# Fitting an antibody to the strands and loops of a tail protein

How can an antibody grip a surface where small hydrophobic patches lie among acids, amides and exposed backbone? Covering polar groups strips them of water, which is costly unless they find new partners. This site, on a tail protein from metagenomes, poses that problem.

Target sequence: MADELRIGVTMSFEKGGAKARRAEHIEVDVTGDAFNHDVQSVGTTEEQLAQGADLGTPGYCFLKNMDSTNYVEVGSTTGVYDIKLLAGEVALYRHNSATIYAKANTAACLVEYFLIEA

Starting antibody Fv: VH: EVQLVQSGAEVKKPGASVKVSCKASGYSLNEAATHWVRQAPGQGLEWIGGIITIIDFIKYRQKFQGRVTMTADTSTSTVYMELSSLRSEDTAVYYCARSPLSKELHSGLFALDVWGQGTLVTVSS VL: DVQVTQSPSSLSASVGDRVTITCRSSQSALGSNGKNYLSWYLHKPGKAPQLLIYEASNRASGVPDRFSGSGSGTDFTLTISSLQPEDFATYYCMQYSSNSYTFGQGTKVEIK

A model of the two together, with the target as the first chain:
């Protein structure tokens, strides 16, 4: 039993009589033991999320925009943001780059991030 | 003015527990992580553990796992460190220190930029 | 576990001397994002430690220009270009890794 990382995801949507639901549970082996579980105030100028040196390349990551009003954009490449987190929103995915770039729209946002070694 | 003010010196017997407080002023505990570092007589600095208050994330150095508990009370802006099963080797000055969450400060992320004055804990019979 | 070793353990120097202290880590402090999370502290008896250098080479606010940091990866250096009487202290490097901190054993600088 070497499944060190466990992820459960549920997404349910119901509107106007239409219903959709998906629930998934996955277990992932992680070879290393490095991780970051931090909070960073992301400003309106693009910045990198700070990573511990022993993390190496990020694998699975959890992101939460803890701001109550402003949004944060997140991406793998400077100036290119494929993920948008409105106030209070989360993302959970495997990151495909050595660096995570983030930028807030109007004012700094506290961003919780939980990064697992690739 | 950003400040950390710690509780006063303690004298304890082996096997007892001690709880040291660290009161922050000039910032919210939710804007930073708080760490505890000690220095025994004739020894260097030793990191004990830390807490990121806003997400309630706590990590202890493995050596202290099972004997140390860190908590935070945001309503009083106070962080606590409790060390149990005290031994004479735990005699030290205990410091709390802040790590900022923002790169916009004149001190970088993960550095310990503001320190409390220290609390001497003496363990003797 | 990360081990951080400073050299020398102690030294004696005169006011005006150039002093160099090294810090070596068993594990690289250089992340894939290009940052070195290594910092330097000054500690005098009876006082709280004081941050001098963060991210290997950046001076903290209010730190005099005579203090500088350099290095990357596993090898780092603190330099005091012209030692002053108030610089008598013990100096520590510290590495951040995996939400954890590791201090070097310290370098005591004594004024002759």
């Amino acid at each position: 039993m070497a499944d060190e990382l466990r992820i459960g995801v549920t997404m349910s949507f119901e509107k106007g009589g239409a219903k959709a639901r998906r629930a998934e549970h996955i277990e992932v082996d992680v070879t290393g033991d490095a991780f970051n579980h931090d909070v960073q105030s992301v400003g309106t100028t693009e910045e990198q999320l700070a990573q511990g040196a022993d993390l190496g390349t990020p694998g699975y990551c959890f992101l939460k925009n803890m701001d109550s009003t402003n949004y944060v954009e997140v991406g793998s490449t400077t100036g290119v943001y494929d993920i948008k987190l409105l106030a209070g929103e989360v993302a959970l995915y495997r990151h495909n780059s050595a660096t995570i770039y983030a930028k807030a729209n109007t004012a700094a946002c506290l961003v919780e991030y939980f990064l697992i070694e690739a | 003015e950003v400040q950390l003010v710690q509780s006063g010196a303690e004298v304890k017997k082996p096997g007892a527990s001690v709880k040291v407080s660290c009161k922050a002023s000039g910032y919210s505990l939710n804007e930073a992580a708080t760490h505890w570092v000690r220095q025994a007589p004739g020894q260097g600095l030793e990191w004990i553990g830390g807490i990121i208050t806003i997400i309630d994330f706590i990590k202890y150095r493995q050596k202290f796992q099972g004997r140390v508990t860190m908590t935070a009370d945001t309503s009083t802006s106070t962080v606590y460190m409790e060390l149990s099963s005290l031994r004479s080797e735990d005699t030290a000055v205990y410091y709390c220190a802040r790590s900022p969450l923002s790169k916009e400060l004149h001190s970088g992320l993960f550095a310990l930029d503001v320190w409390g004055q220290g609390t001497l804990v003496t363990v003797s019979s | 576990d990360v081990q951080v070793t400073q050299s020398p353990s102690s030294l004696s120097a005169s006011v005006g001397d150039r002093v160099t202290i090294t810090c070596r880590s068993s594990q690289s402090a250089l992340g894939s994002n290009g940052k070195n999370y290594l910092s330097w502290y000054l500690h005098k008896p009876g006082k709280a430690p004081q941050l001098l250098i963060y991210e290997a080479s950046n001076r903290a606010s209010g730190v005099p220009d005579r203090f500088s940091g350099s290095g990357s990866g596993t090898d780092f250096t603190l330099t005091i270009s012209s030692l002053q009487p108030e610089d008598f202290a013990t100096y520590y490097c510290m590495q951040y890794s995996s939400n954890s901190y590791t201090f070097g054993q310290g370098t005591k600088v004594e004024i002759k």

All structures and outcomes here are computed predictions, not laboratory measurements. Numbering runs sequentially along each chain. Each step makes one or more swaps in the template, the best design so far, and they carry forward only if predicted binding improves.

## The target's strands and the antibody loops around them

What comes of heavy-chain I55L+L109R with light-chain S97K+S98M? Heavy-chain I55 rests against target H37, V39, M66 and E112, and heavy-chain L109 against target Q40. Light-chain S97 grazes target D54, to which light-chain S98 hydrogen-bonds.

Result: The design is predicted to bind much more weakly. No reliable pose emerges, so contacts cannot identify the cause.

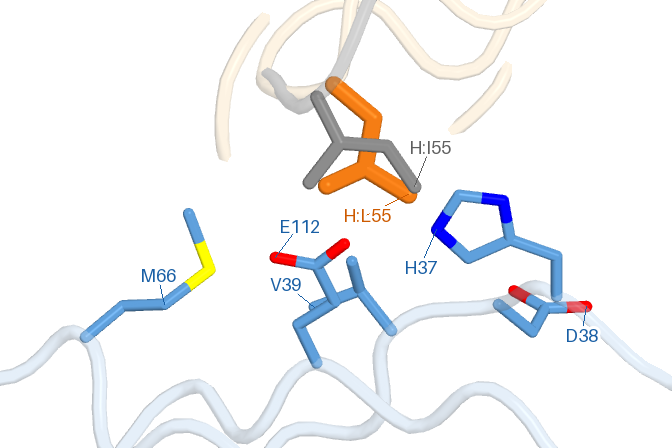
Heavy-chain I55L near target H37, V39, M66 and E112, with the old side chain gray, the new one orange and target residues blue. Each close-up shows one of several predicted models, with close polar atoms joined by dashes; a bond that most other predictions lack is treated as absent in the text.

How does heavy-chain E31N+L109W+F110L with light-chain A29V fare? Heavy-chain L109 meets target Q40, heavy-chain F110 covers target D38 and A50, and heavy-chain E31 has no regular partner. Light-chain A29 brushes target A53.

Result: It is predicted to bind more weakly. The pose shifts, and of the new residues only heavy-chain W109 reaches the target, faintly, at D38. Heavy-chain L101 loses its backbone hydrogen bond to target S41, suggesting that the reshaped loop seats poorly.

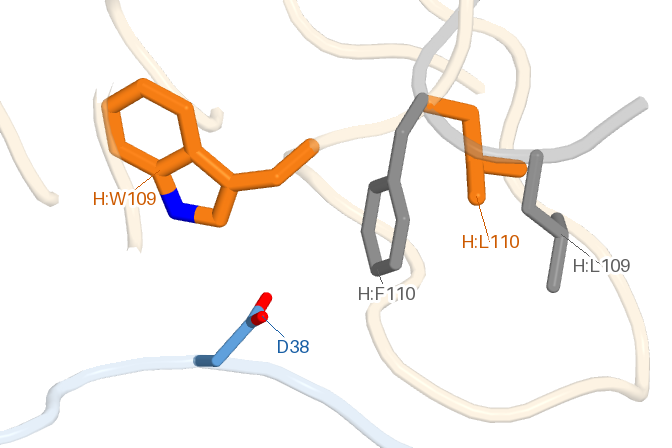
Heavy-chain L109W+F110L near target D38, with the old binder overlaid on the new pose.

What about heavy-chain E104T with light-chain N33S+Y37H+N99Y? Heavy-chain E104 makes no lasting contact. Light-chain N33 skims target Q48 through Q51 and T99, light-chain Y37 meets target Q51, and light-chain N99 hydrogen-bonds to the target's D38 and H37 backbone.

Result: This variant is predicted to bind far more weakly and cannot be placed reliably. Tyrosine may crowd the strand, but no swap is isolated.

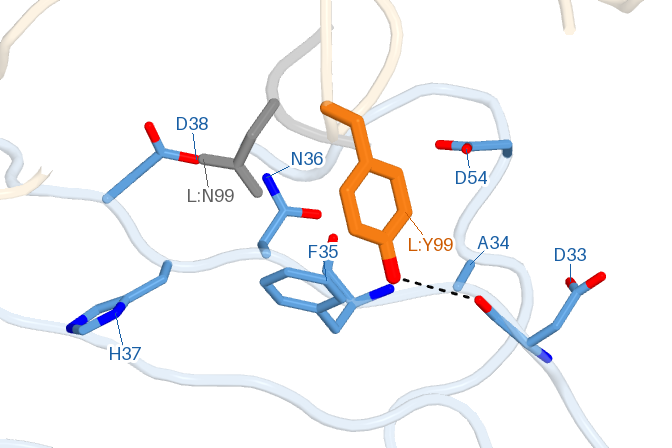
Light-chain N99Y beside target F35, N36, H37 and D38.

What follows from heavy-chain N30L+I55Y+F57L with light-chain Y96N? Heavy-chain N30 grazes target L110, heavy-chain I55 covers the patch around target V39, and heavy-chain F57 meets target H37. Light-chain Y96 hydrogen-bonds to target N36 and D38 and lies against target G52.

Result: The antibody is predicted to bind much more weakly. Without a dependable pose, the reason stays open.

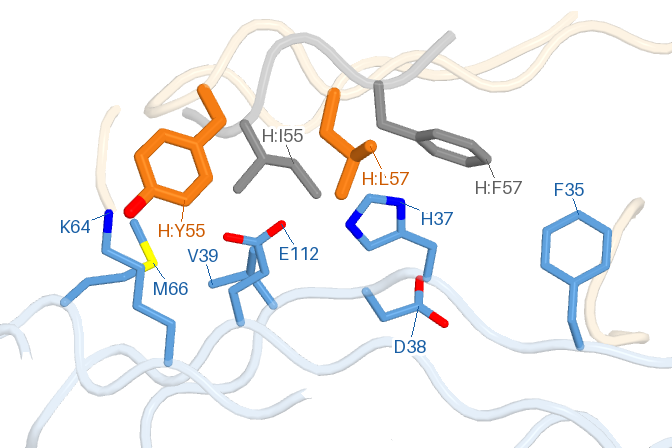
Heavy-chain I55Y+F57L near target H37, V39, M66 and E112.

What does light-chain Y96D do alone, replacing the tyrosine that spans target N36, D38 and G52?

Result: The design is predicted to bind more weakly. The aspartate only skims target G52 and A53, and light-chain N99 loses its bonds to target H37 and D38. Losing the ring probably hurts, as may bringing an acid toward target D38.

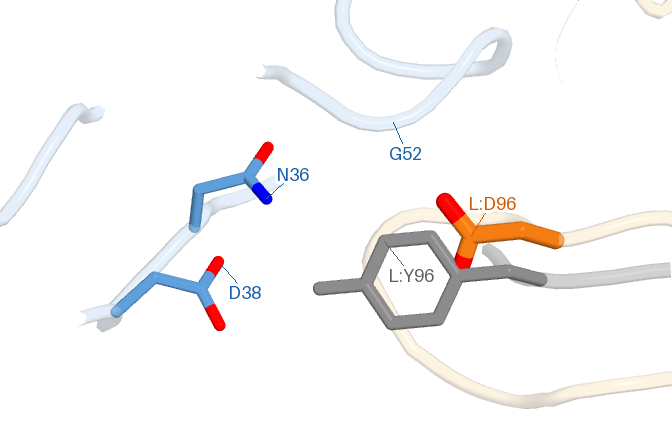
Light-chain Y96D beside target N36, D38 and G52.

## The target loop around Q51

What happens with heavy-chain I52L and light-chain L30T+Y37G+S97N? Heavy-chain I52 touches target V39 and light-chain Y37 touches target Q51. Light-chain L30 and S97 brush target A53 and D54, respectively.

Result: Predicted binding is about the same. Light-chain G37 loses contact, while heavy-chain L52 adds target D38, light-chain N97 settles against target D54, and heavy-chain F110 trades target D38 for Q51. Gains and losses may cancel.

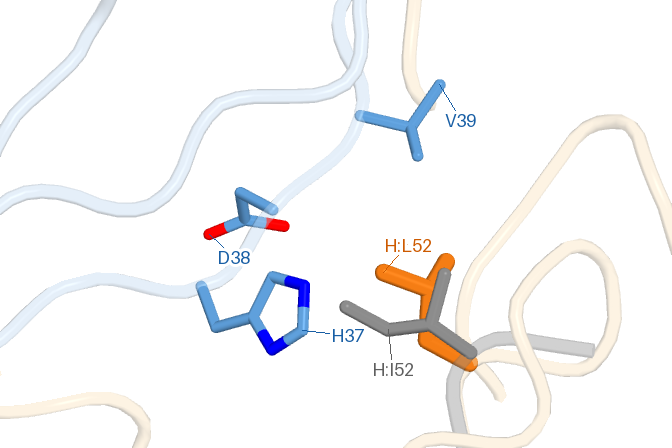
Heavy-chain I52L beside target H37, D38 and V39.

And heavy-chain F110M with light-chain A29V+Y37W+S98F? Heavy-chain F110 covers target D38 and A50. Light-chain A29 grazes target A53, light-chain Y37 meets target Q51, and light-chain S98 hydrogen-bonds to target D54.

Result: It is predicted to bind about as tightly as the template. Light-chain W37 touches target A50 and bonds to the target's Q51 backbone, while light-chain F98 covers target A53 and D54. These may offset looser contact from heavy-chain M110 and hydrogen bonds lost by light-chain Y96 and N99.

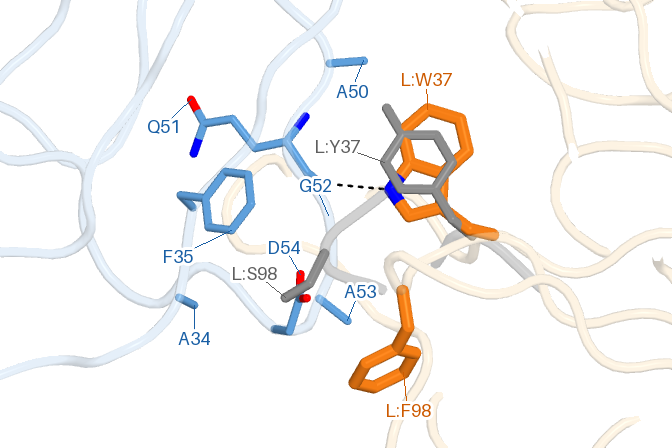
Light-chain Y37W+S98F near target A50, Q51, A53 and D54.

What does light-chain N33Q change? The asparagine lightly touches target Q48 through Q51 and T99.

Result: With the longer amide, the design is predicted to bind more weakly. Glutamine bonds to the target's Q48 backbone and contacts target Q48 and A50, while heavy-chain F110 leaves target D38. The contacts, mostly gains, do not readily explain the outcome.

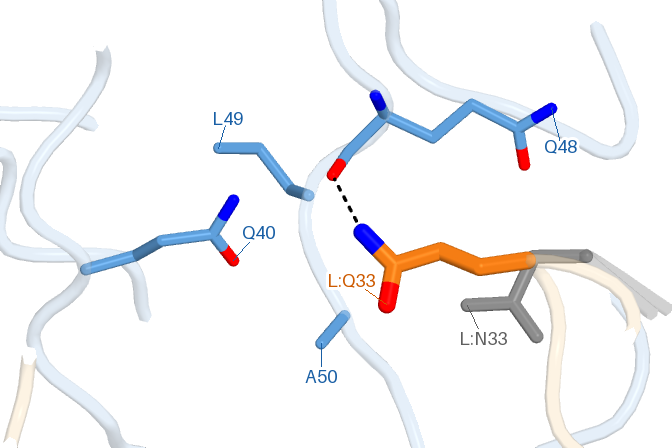
Light-chain N33Q near target Q48, L49 and A50, with the old binder overlaid on the new pose.

## CDR-H3 and CDR-L1

What is the effect of heavy-chain L101F? The leucine lies against target V39, and its backbone hydrogen-bonds to that of target S41.

Result: The design is predicted to bind more tightly and becomes the template. Phenylalanine keeps those contacts and adds target Q40 and L110. Its broad ring probably buries surface that leucine leaves exposed, without disturbing the backbone pairing.

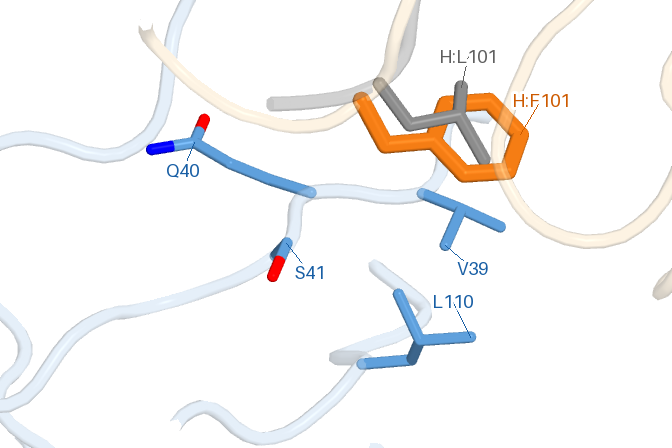
Heavy-chain L101F beside target V39, Q40, S41 and L110.

How does heavy-chain F101V+F110V with light-chain S32T+N99Q compare? Heavy-chain F101 covers target V39, Q40 and L110, and heavy-chain F110 covers target D38, A50 and Q51. Light-chain S32 hydrogen-bonds to target Q51, G56 and A98, and light-chain N99 to target H37 and D38.

Result: This combination is predicted to bind more weakly. Heavy-chain V101 retains only target V39, heavy-chain V110 loses contact, and light-chain T32 trades hydrogen bonds for contact with target T99. Light-chain Q99 still engages the strand. The valines may be too short, though neither is tested alone.

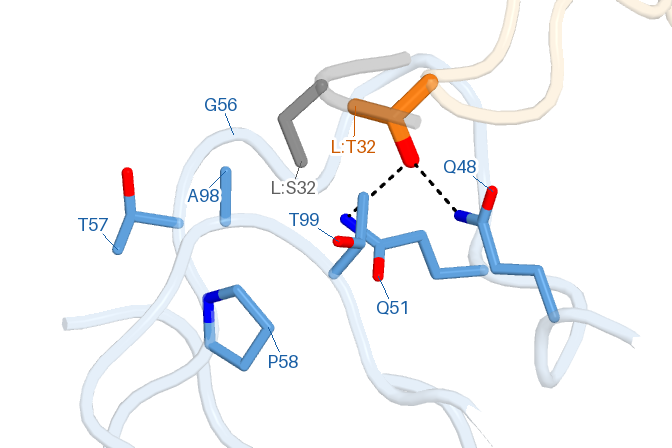
Light-chain S32T near target Q51, G56, A98 and T99.

What comes of heavy-chain F110T with light-chain G31L+S32M+N33L? Heavy-chain F110 spans target D38, A50 and Q51, and light-chain S32 bonds to target Q51, G56 and A98. Light-chain G31 grazes target A53, and light-chain N33 the target loops around Q48 and T99.

Result: It is predicted to bind more weakly. Light-chain M32 reaches target T99 and light-chain L33 reaches target Q48 and Y101, but heavy-chain T110 finds no regular partner. The added hydrophobic contact seemingly cannot replace the lost ring and hydrogen bonds.

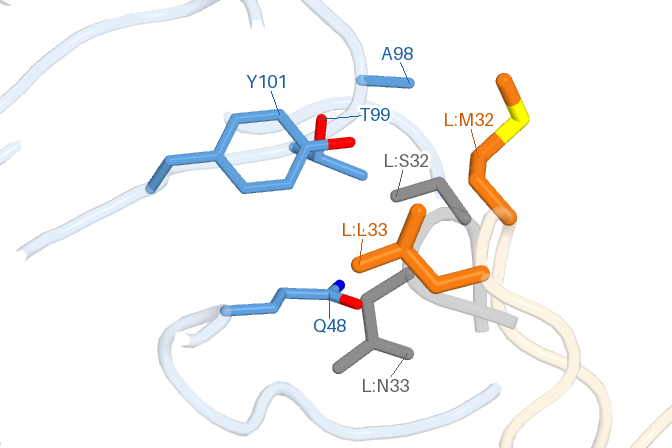
Light-chain S32M+N33L near target Q48, T99 and Y101, with the old binder overlaid on the new pose.

What about light-chain N33D, at the asparagine that skims target Q48 through Q51, A98 and T99?

Result: Predicted binding is essentially unchanged. Aspartate makes nearly the same faint contacts. Taken with the glutamine step, this suggests that length matters more here than charge.

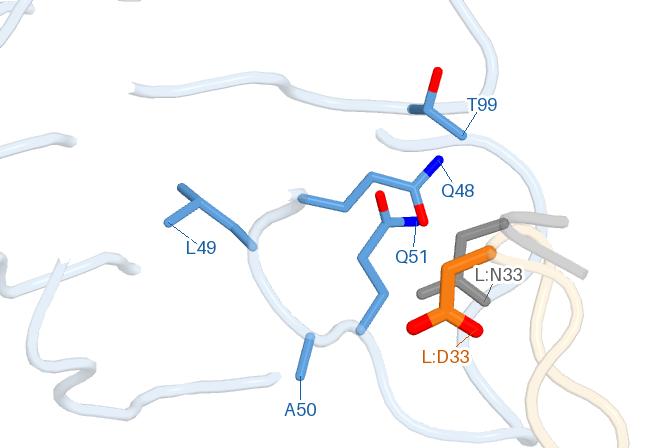
Light-chain N33D beside target Q48, A50, Q51 and T99.

What happens with heavy-chain I54V+S102P and light-chain G31Y+K35V? Heavy-chain I54 rests on target V39 and M66. Heavy-chain S102 brushes target S41, and light-chain G31 and K35 brush target A53 and Q48, respectively.

Result: The antibody is predicted to bind far more weakly. Light-chain Y31 covers target A50 through G52, but the pose shifts and heavy-chain V54 keeps only target M66. Heavy-chain F101 loses target Q40 and its backbone pairing with target S41, which bonds to heavy-chain P102 instead. Proline's rigidity or tyrosine's bulk could be responsible.

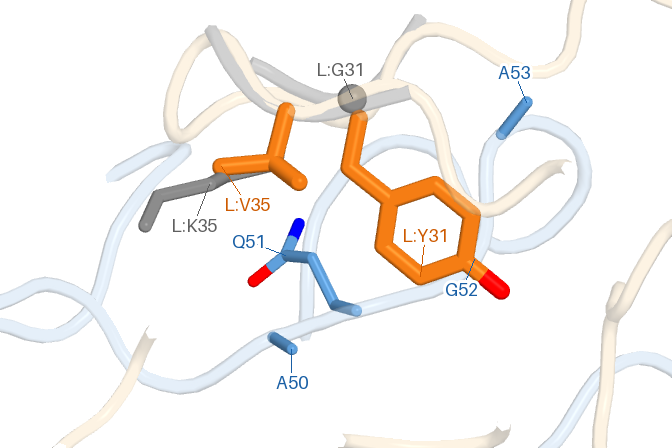
Light-chain G31Y+K35V near target A50 through A53, with the old binder overlaid on the new pose.

How does heavy-chain F101E+L109P fare? The phenylalanine covers target V39, Q40 and L110, and the leucine meets target Q40 and A50.

Result: The design is predicted to bind much more weakly and has no trustworthy pose. A charge on a largely hydrophobic patch is a plausible cause, as is a loop distorted by proline.

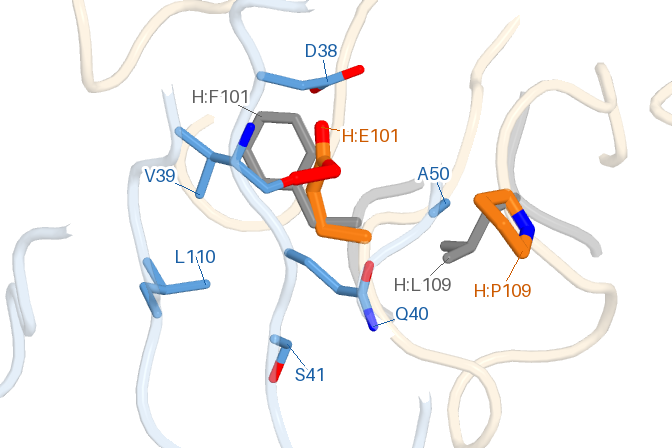
Heavy-chain F101E+L109P near target V39, Q40, A50 and L110.

And heavy-chain F101M+F110N? The former ring lies on target V39, Q40 and L110, the latter on target D38, A50 and Q51.

Result: This variant is predicted to bind more weakly. Methionine keeps target V39 and the backbone bond to target S41 but misses target Q40 and L110, while asparagine only grazes target D38 and A50. Reduced packing at either position may explain it.

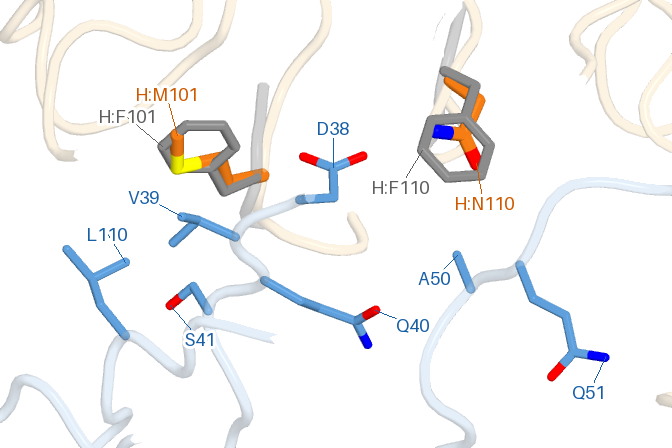
Heavy-chain F101M+F110N near target D38, V39, A50 and L110.

## Around target H37, D38 and G52

What follows from heavy-chain F57H+H106K? Heavy-chain F57 leans on target F35 and H37, while heavy-chain H106 has no regular partner.

Result: The design is predicted to bind more tightly, and both swaps join the template. Heavy-chain H57 touches and hydrogen-bonds to target H37, whose backbone also gains a bond from heavy-chain K59. Histidine plausibly suits this polar strand as a ring that can hydrogen-bond. Heavy-chain K106 makes no lasting contact, but its charge could contribute from a distance.

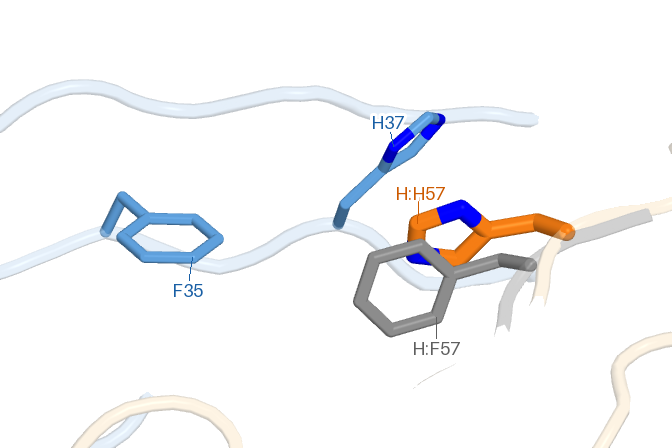
Heavy-chain F57H beside target F35 and H37.

What does heavy-chain S99R+S107G with light-chain G31D+N99T do? Neither serine holds a target contact. Light-chain G31 grazes target A53, while light-chain N99 touches target F35 and N36 and bonds to the target's H37 backbone.

Result: It is predicted to bind more tightly and becomes the template. Heavy-chain R99 forms a salt bridge with target D38, as heavy-chain K103 now does with target E47. Light-chain D31 lies along target A50 through G52, bonding to the backbone of target Q51 and G52. Light-chain T99 keeps target F35, and heavy-chain G107 has no partner. Better pairing of charges and backbone groups probably helps, though no single swap can be credited.

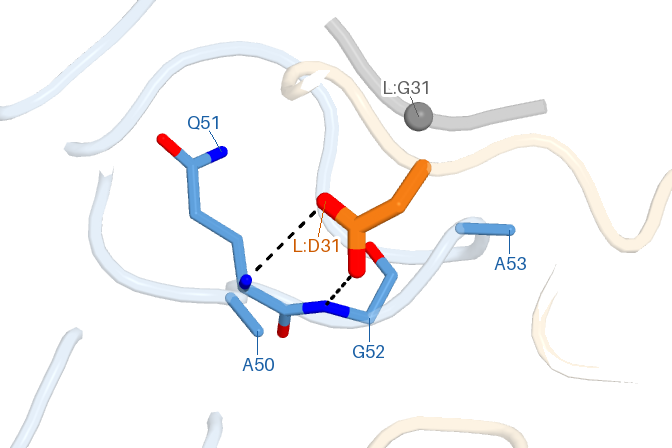
Light-chain G31D beside target A50, Q51, G52 and A53.

## The whole interface

The best design carries heavy-chain F57H+S99R+L101F+H106K+S107G and light-chain G31D+N99T. It is predicted to bind much more tightly than the starting antibody, with a confidently modelled interface.

Final sequence: VH: EVQLVQSGAEVKKPGASVKVSCKASGYSLNEAATHWVRQAPGQGLEWIGGIITIIDHIKYRQKFQGRVTMTADTSTSTVYMELSSLRSEDTAVYYCARRPFSKELKGGLFALDVWGQGTLVTVSS VL: DVQVTQSPSSLSASVGDRVTITCRSSQSALDSNGKNYLSWYLHKPGKAPQLLIYEASNRASGVPDRFSGSGSGTDFTLTISSLQPEDFATYYCMQYSSTSYTFGQGTKVEIK

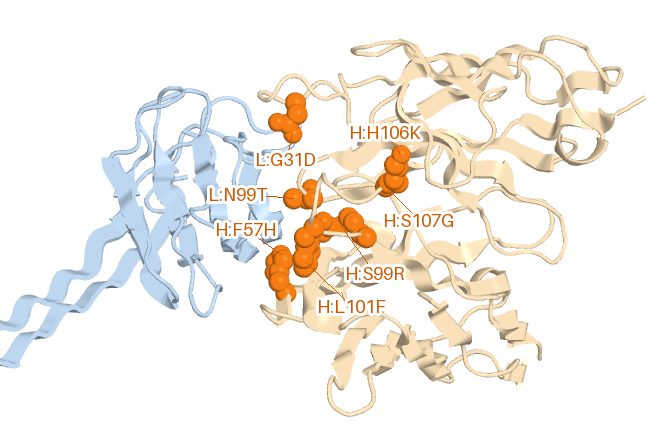
The final complex, with the target pale blue, the binder pale orange and side chains that differ from the start as orange spheres.

What does this target want from a binder? The predictions favor a hydrophobic center. The clearest case is phenylalanine at heavy-chain 101, covering target V39, Q40 and L110 while its backbone pairs with target S41. Heavy-chain I52, I54 and I55 supply aliphatic contact around target V39 and M66, and heavy-chain L109 and F110 cover target Q40 and A50.

Around that center they favor matched polar groups, although the evidence comes mainly from combined swaps. Positive side chains at heavy-chain 59 and 99 face target D38, another at heavy-chain 103 faces target E47, and histidine at heavy-chain 57 meets target H37. Light-chain D31, S32 and N33 offer short polar side chains to the target loop around Q51, while light-chain Y96 and S98 hydrogen-bond to target N36 and D54.

The predictions disfavor aspartate at light-chain 96 and glutamine at light-chain 33. Less certainly, they argue against replacing heavy-chain I55 or F101, putting small side chains at heavy-chain 110, or adding prolines to CDR-H3. New contacts alone do not ensure tighter predicted binding, especially when the pose shifts and heavy-chain 101 loses its backbone pairing with target S41.